# Side-chain swaps in a nanobody against a Phycisphaerae nucleotidyltransferase

Target, a nucleotidyltransferase from Phycisphaerae: MVKQELTTRLRTAIEHSPYRPSIKSVAVFGSHLHGTAGPDSDIDVLIDFTPEATIGLLEFIEIQEQLTAALGRKVDLLTPQSLSKYFRNQVLHEAQPVYEA

Starting nanobody (each chain numbered sequentially): QVQLVETGGGSVQAGDSLTLSCAASERTSNIRHVGWYRQVPGKEREPVAALYVRNGRSNYADSVEGRFTISRDNAKNTMYLRMSSLKPEDTAVYYCAALAREFPNLFQEYWGQGTQVTVSS

Structure prediction before any mutation:
């Protein structure tokens, strides 16, 4: 219910993003998809870009702001590459897929 | 800067139980993920158990599932690894680790210094 609404909003936002051609996949991790968090809780979003993507800091922040606006909740965006191999594997294992190009 | 301190390591006999503790030095309401890793000399550090703080989900390495339990005491800012039915193969240095959101777009990894667990047959 809450999980389905959240994932639908996130997927729709990605599908309509001008950055969609650069986005390989999107997933949510460690978030309140279980109905245990309040409506103002931040959403941790894992985003993976295509090898061809040229996404700098400004574009990354813009994507995060677009997703925040679409969900009505603060999105904290990170990439798998920003994590050491030890945390990356654990985060990817936990993550709930939302979008795949 | 968050510091993680492991305690509770030591030498025990096969079949015994042991509980490791990991205390964080600061209030850490922004911790997203906590875990235990272990390392045997000559091998790479491997995951043992993980807990996602915000949703409460946990997972375990196949070799310890059913024997080890990760938990967290929110009031004490402390994470635990309860190890039961210990085997000589569980002998290793155990590290606690945490992933925290320090700022928007900044996730920081913290690691303890490790605690030795030795299991004699």
């Amino acid at each position: 219910m809450v999980k389905q609404e959240l994932t639908t909003r996130l997927r729709t936002a990605i599908e309509h993003s001008p950055y969609r051609p650069s986005i390989k996949s999107v997933a949510v991790f460690g978030s309140h998809l279980h109905g245990t968090a309040g409506p103002d809780s931040d959403i941790d979003v894992l985003i993976d870009f295509t090898p061809e993507a040229t996404i700098g800091l400004l574009e990354f922040i813009e994507i995060q702001e677009q997703l925040t606006a679409a969900l009505g909740r603060k999105v904290d965006l990170l990439t798998p590459q920003s994590l050491s191999k030890y945390f990356r594997n654990q985060v990817l294992h936990e993550a709930q897929p939302v979008y795949e190009a | 800067q968050v510091q993680l301190v492991e305690t509770g390591g030591g030498s025990v006999q096969a079949g015994d139980s042991l509980t490791l503790s990991c205390a964080a030095s600061e209030r850490t309401s922004n911790i997203r993920h906590v875990g235990w890793y272990r390392q045997v000399p000559g091998k790479e550090r491997e995951p043992v158990a993980a807990l996602y703080v915000r949703n409460g989900r946990s997972n375990y390495a196949d070799s310890v599932e059913g024997r080890f339990t990760i938990s967290r005491d929110n009031a004490k800012n402390t994470m635990y690894l309860r190890m039961s039915s210990l085997k000589p193969e569980d002998t290793a240095v155990y590290y606690c680790a945490a992933l925290a959101r320090e700022f928007p777009n900044l996730f920081q990894e913290y690691w303890g210094q490790g605690t030795q667990v030795t299991v004699s047959s």

All structures and binding outcomes were computed, and none was measured.

## 1. L99->V

The complex formed with L99->V was predicted to be far looser than with the incumbent, the starting design. In CDR3, L99 had rested against target L83 and F87. The mutant could not be placed reliably, but the shorter valine may have fallen short of this hydrophobic pair.

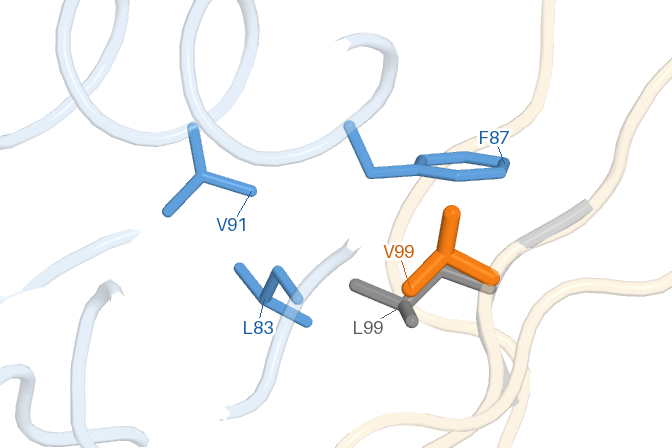
L99->V overlaid on the earlier pose near target L83, F87 and V91, with the old side chain gray, the new one orange and target residues blue. These views use one predicted model apiece and draw its polar contacts as dashes; the description keeps to bonds found in a majority of the models.

## 2. E109->T

With E109->T, modelled binding dropped sharply. This CDR3 glutamate had hydrogen-bonded to the side chain and backbone of target S84 and lain against F87. No dependable structure emerged; neutral, branched threonine was perhaps a poor substitute for the carboxylate.

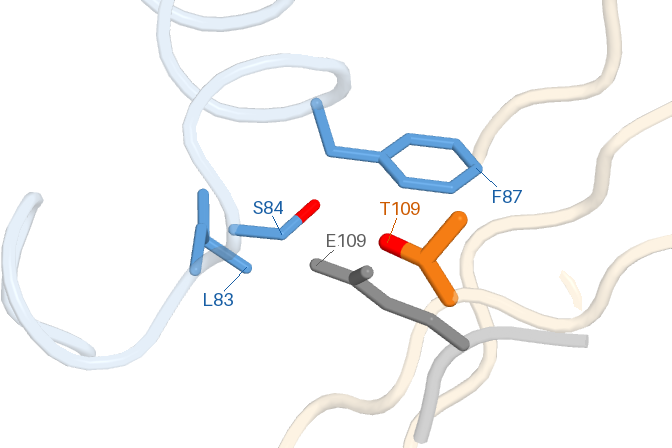
E109->T overlaid on the earlier pose near target L83, S84 and F87.

## 3. Y52->F

The Y52->F mutant was predicted to bind more tightly and became the incumbent. In CDR2, tyrosine had touched target F29 and E94 and hydrogen-bonded to the Q90 backbone. Phenylalanine gave up that bond and lay against target V91 and E94. The ring may have settled better on this helix without a hydroxyl to accommodate.

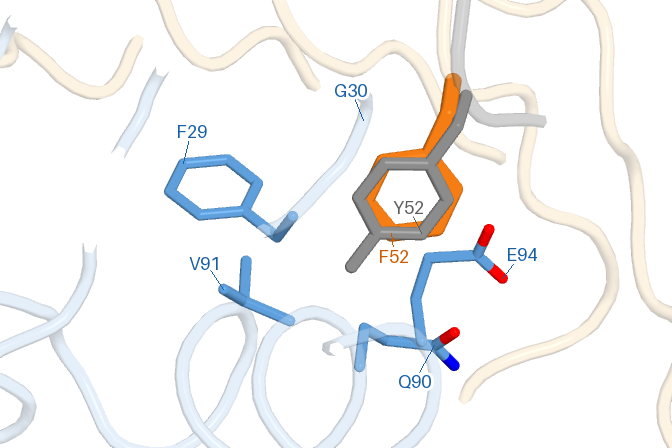
Y52->F with target F29, Q90, V91 and E94.

## 4. L99->Y

The complex bearing L99->Y was expected to be much looser than the incumbent's, and its geometry was uncertain. Since both a smaller and a larger residue had fared badly, the space beside target L83 and F87 seemed closely matched to leucine.

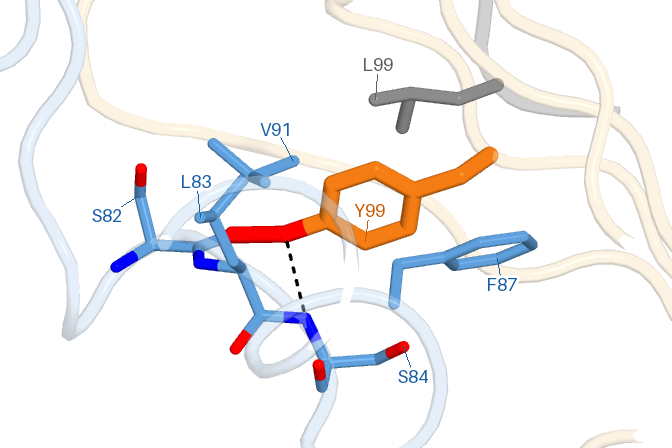
L99->Y with target S82, L83, F87 and V91.

## 5. A98->L

Predicted binding held steady with A98->L, and the incumbent was kept. Alanine and leucine alike only grazed target F87, so the added bulk at this CDR3 position apparently found little surface to bury.

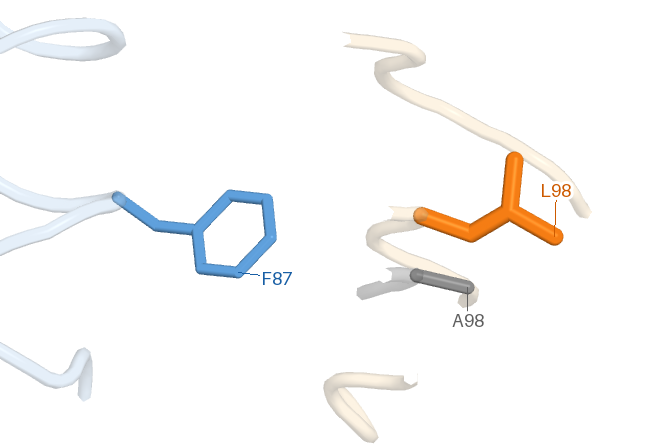
A98->L with target F87.

## 6. N105->S

The N105->S mutant bound about as tightly as the incumbent in the model and was not adopted. The CDR3 asparagine had hydrogen-bonded to target Q64, whereas serine made no lasting contact. That bond evidently added little, as is common where water can substitute.

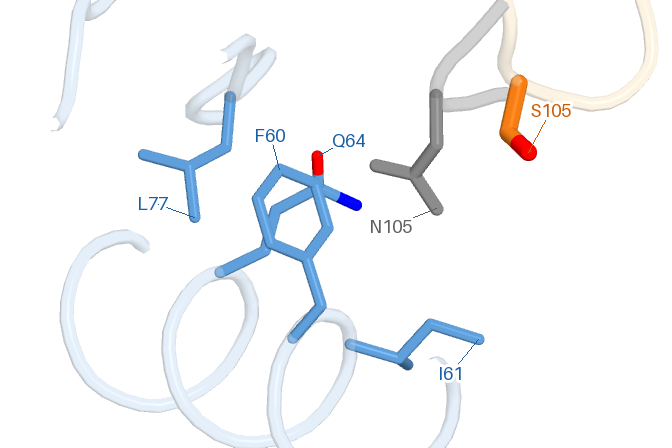
N105->S with target F60, I61, Q64 and L77.

## 7. R54->N, R57->L and N59->D

Together, the CDR2 swaps R54->N, R57->L and N59->D gave a far looser predicted complex. Binder R54 had formed a salt bridge with target D44, and binder R57 with target E94, while binder N59 only brushed target Q90. Losing positive charge opposite an acidic surface was a plausible cause, but the mutant had no trustworthy pose and no swap was isolated.

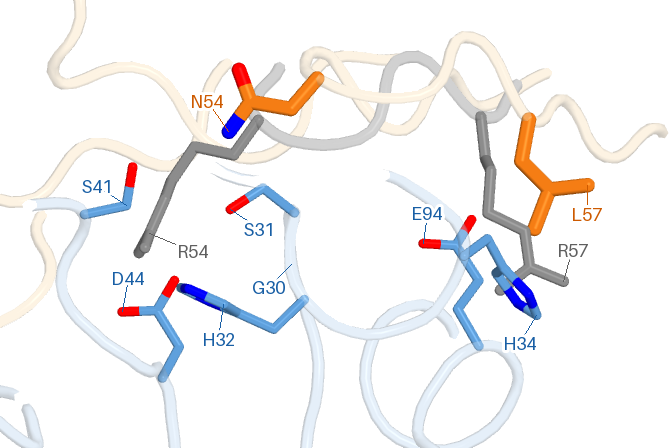
R54->N and R57->L with target H32, D44 and E94.

## 8. R101->Y

Modelled binding fell with R101->Y. The CDR3 arginine had formed a salt bridge with target D76, despite the like charge of target K74 nearby. Tyrosine still touched D76 but could not pair with its charge. Binder N105 gained hydrogen bonds to the target backbone, which apparently did not compensate.

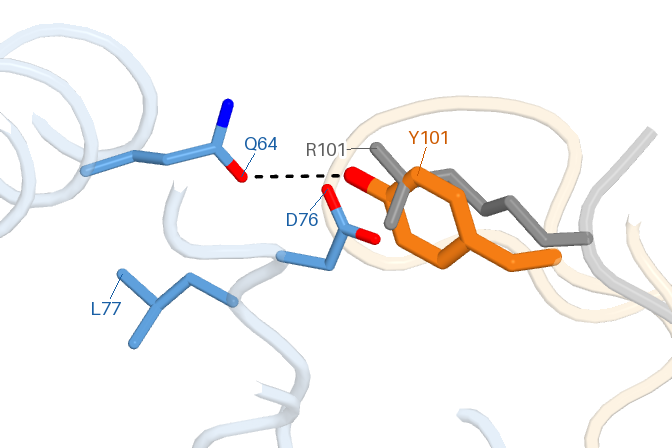
R101->Y with target Q64, D76 and L77.

## 9. R32->Q, R57->K and R101->V

The mutant combining R32->Q, R57->K and R101->V was predicted to bind far less tightly and could not be positioned with confidence. Binder R32, in CDR1, had paired with target D42, D44 and D76, and binder R101 also with D76. Neutralizing both probably left this acidic cluster poorly matched, although the shorter lysine replacing the partner of target E94 could also have contributed.

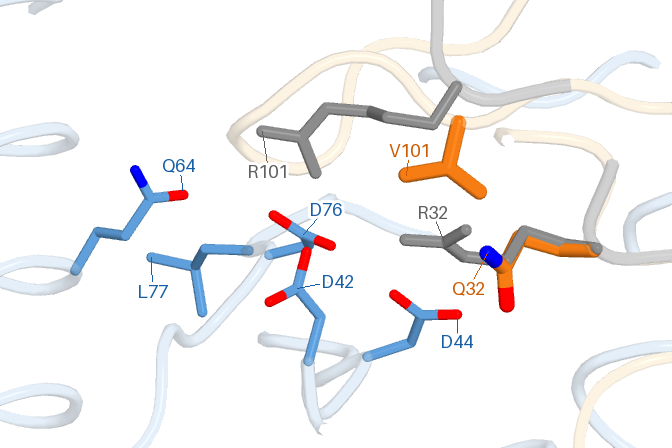
R32->Q and R101->V overlaid on the earlier pose near target D42, D44 and D76.

## 10. F52->L

The complex with F52->L was predicted to be looser than the incumbent's. Leucine touched target F29 in place of V91 and stayed against E94, but binder N55 and R57 lost their polar bonds to E94. A flat ring may have been needed to seat the rest of CDR2.

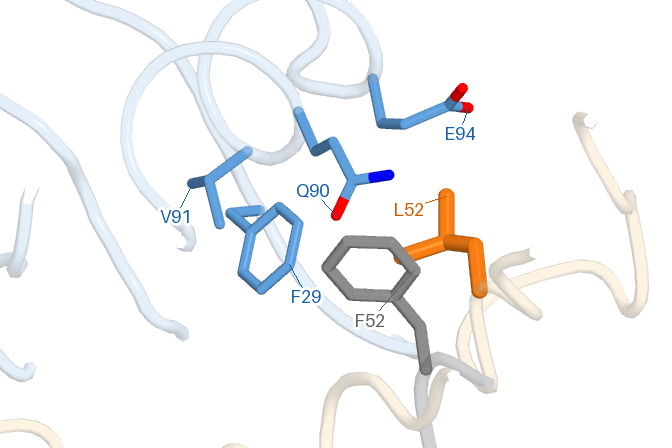
F52->L with target F29, V91 and E94.

## 11. H33->I

With H33->I, computed binding rose, and this mutant became the incumbent. Both residues at this CDR1 position lay against target F87, but nonpolar isoleucine plausibly suited the ring better than histidine. Binder A50, F52 and N59 also gained contact with target Q90, suggesting a closer fit along that helix, although binder F52 left target V91.

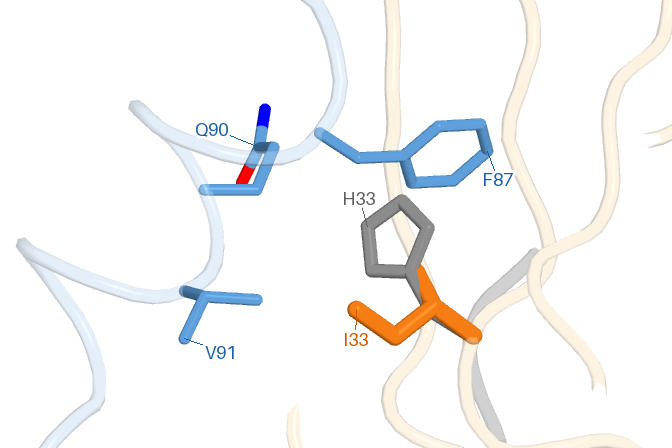
H33->I with target F87, Q90 and V91.

## 12. R54->I

The R54->I mutant was expected to bind less tightly than the incumbent. Arginine had formed a salt bridge with target D44 and hydrogen bonds to the backbone of D40 and D42; isoleucine merely leaned on target S31 and H32. Binder R101 picked up a salt bridge to target D42, but this seemingly could not replace the lost polar network.

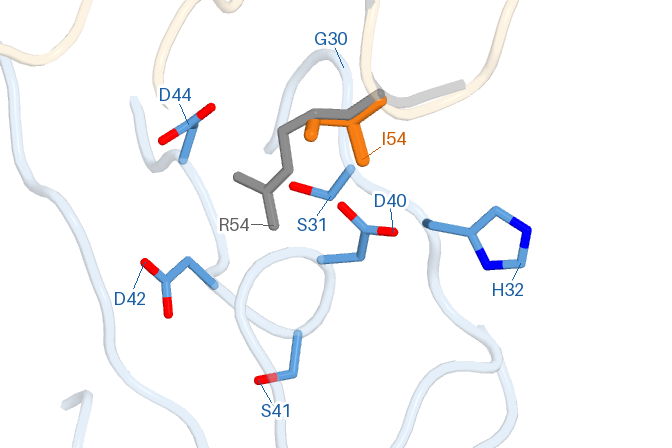
R54->I with target S31, H32, D40, D42 and D44.

## 13. R32->K, A97->V and E109->S

The swaps R32->K, A97->V and E109->S gave a much looser predicted complex. Lysine kept the salt bridges to target D44 and D76, and valine, in CDR3, still touched target F87. Serine bonded to target S84 but lost its backbone and the contact with F87. Framework residues E44 and R45 of the binder also parted from target K85 and Y86. Small changes may have added up, but none could be singled out.

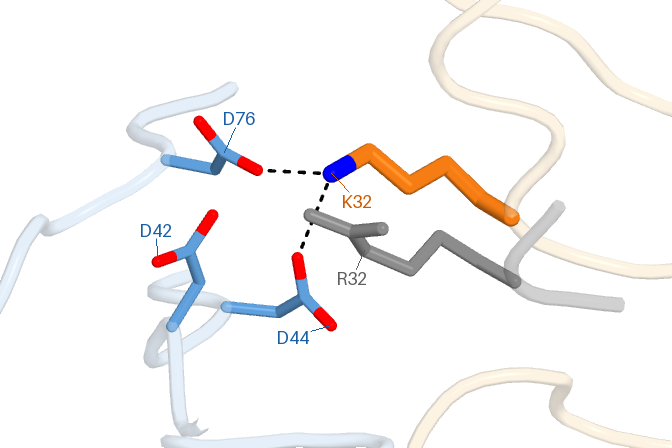
R32->K with target D42, D44 and D76.

## 14. P104->I, F107->Y and E109->D

Predicted binding rose with the CDR3 swaps P104->I, F107->Y and E109->D, and all were carried into the new incumbent. Proline had made no persistent contact, whereas isoleucine reached the hydrophobic F60 and I61 on a target helix. Phenylalanine had lain against target D44, D76 and L78; tyrosine hydrogen-bonded to D44 and rested on L78 and L83. Aspartate kept a carboxylate, a hydrogen bond to target S84 and contact with F87. The new nonpolar contact and the hydroxyl's bond were both plausible gains, but their shares were unresolved.

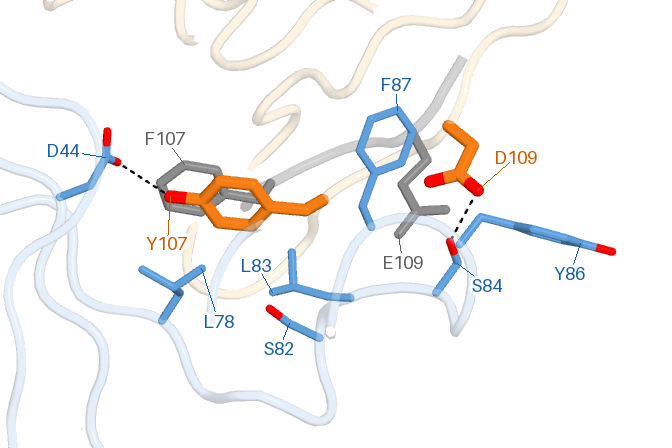
F107->Y and E109->D with target D44, L78, L83, S84 and F87.

## 15. F52->L, I104->S and Y107->E

The mutant carrying F52->L, I104->S and Y107->E was predicted to bind far less tightly than the incumbent, and no reliable arrangement was found. Leucine at 52 had already been unfavorable alone. In addition, serine removed the nonpolar partner of target F60 and I61, and glutamate put a negative charge where tyrosine had bonded to target D44. Any of these could have contributed.

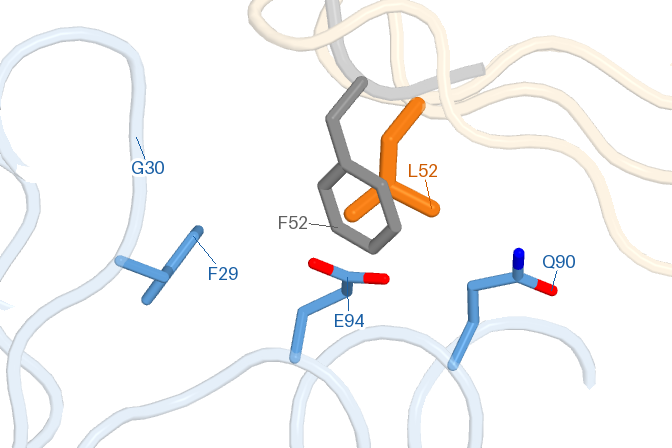
F52->L with target F29, G30, Q90 and E94.

## 16. I33->E

The modelled complex with I33->E was looser than the incumbent's. Glutamate still touched target F87, but binder F52 and N59 lost their contacts with target Q90. Holding a charge against an aromatic ring was probably costly, consistent with the earlier preference for isoleucine over histidine.

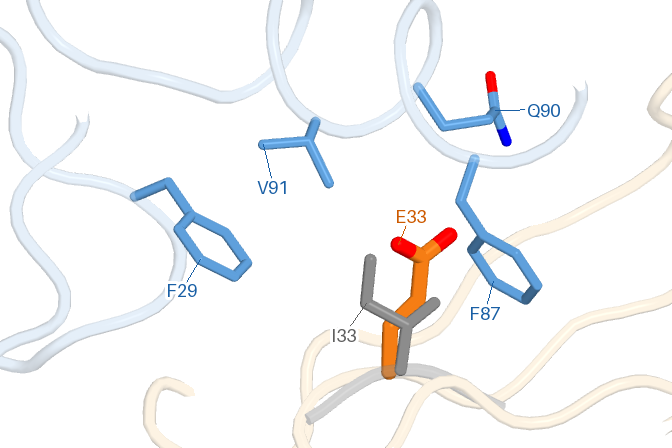
I33->E with target F87, Q90 and V91.

## 17. N59->D

Computed binding was essentially unchanged with N59->D, and the incumbent stayed. Asparagine had hydrogen-bonded to target Q90, while aspartate only skimmed target H93 and E94. Binder framework residue Y37 bonded to Q90 instead, perhaps offsetting the loss. This tolerance suggested that the arginine swaps had driven the drop in mutant 7, though the background differed.

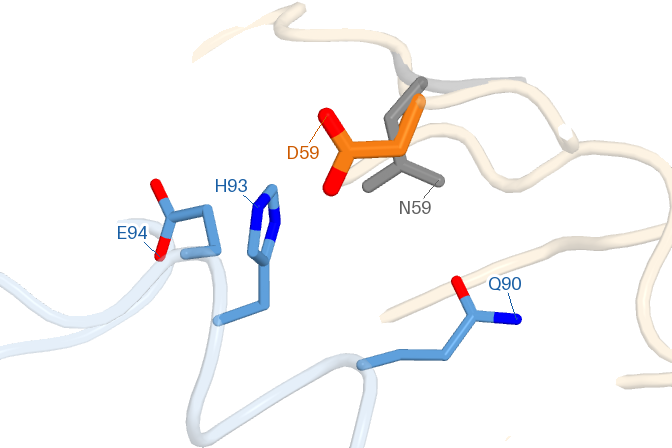
N59->D with target Q90, H93 and E94.

## 18. I33->F, N55->T and R57->I

The mutant with I33->F, N55->T and R57->I was predicted to bind much less tightly than the incumbent. Phenylalanine touched target Q90 as well as F87. Threonine, in CDR2, lost the backbone hydrogen bond to target G30, and isoleucine traded the salt bridge with target E94 for contact with H34. Binder R54 also lost its bond to target H32. CDR2 appeared less well anchored, but the cause could not be assigned to one swap.

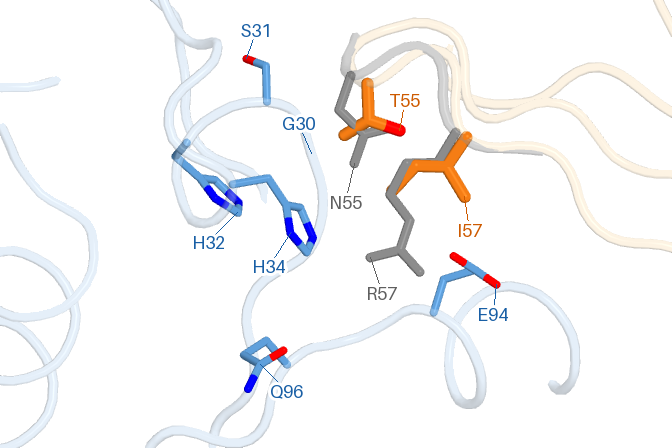
N55->T and R57->I with target G30, S31, H34 and E94.

## What the predictions favored

The best design was mutant 14, which carried H33->I, Y52->F, P104->I, F107->Y and E109->D. It was predicted to bind far better than the start, with a confidently modelled interface.

Final nanobody: QVQLVETGGGSVQAGDSLTLSCAASERTSNIRIVGWYRQVPGKEREPVAALFVRNGRSNYADSVEGRFTISRDNAKNTMYLRMSSLKPEDTAVYYCAALAREFINLYQDYWGQGTQVTVSS

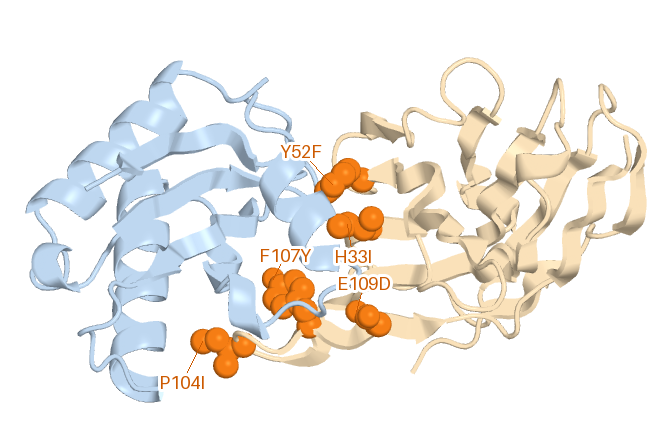
The whole final complex, with the target pale blue, the binder pale orange and side chains that differ from the start as orange spheres.

The predictions favored positive charge opposite the target's acidic D42, D44 and D76, supplied by binder R32, R54 and R101. Single swaps supported the last two. Binder R32, like binder R57 opposite target E94, was changed only in combinations, all unfavorable.

Around target L83, F87 and the following helix, they favored well-fitted nonpolar side chains: leucine at binder position 99, isoleucine at 33 and phenylalanine at 52. In CDR3, binder I104 against target F60 and I61, binder Y107 bonded to target D44, and binder D109 at target S84 were favored as a set. Binder positions 59, 98 and 105 tolerated the swaps tried without gain.

The changes to avoid, by these predictions, were neutralizing the binder's interface arginines, resizing its L99, removing its ring at 52, placing an acid at 33 and giving up the carboxylate at 109.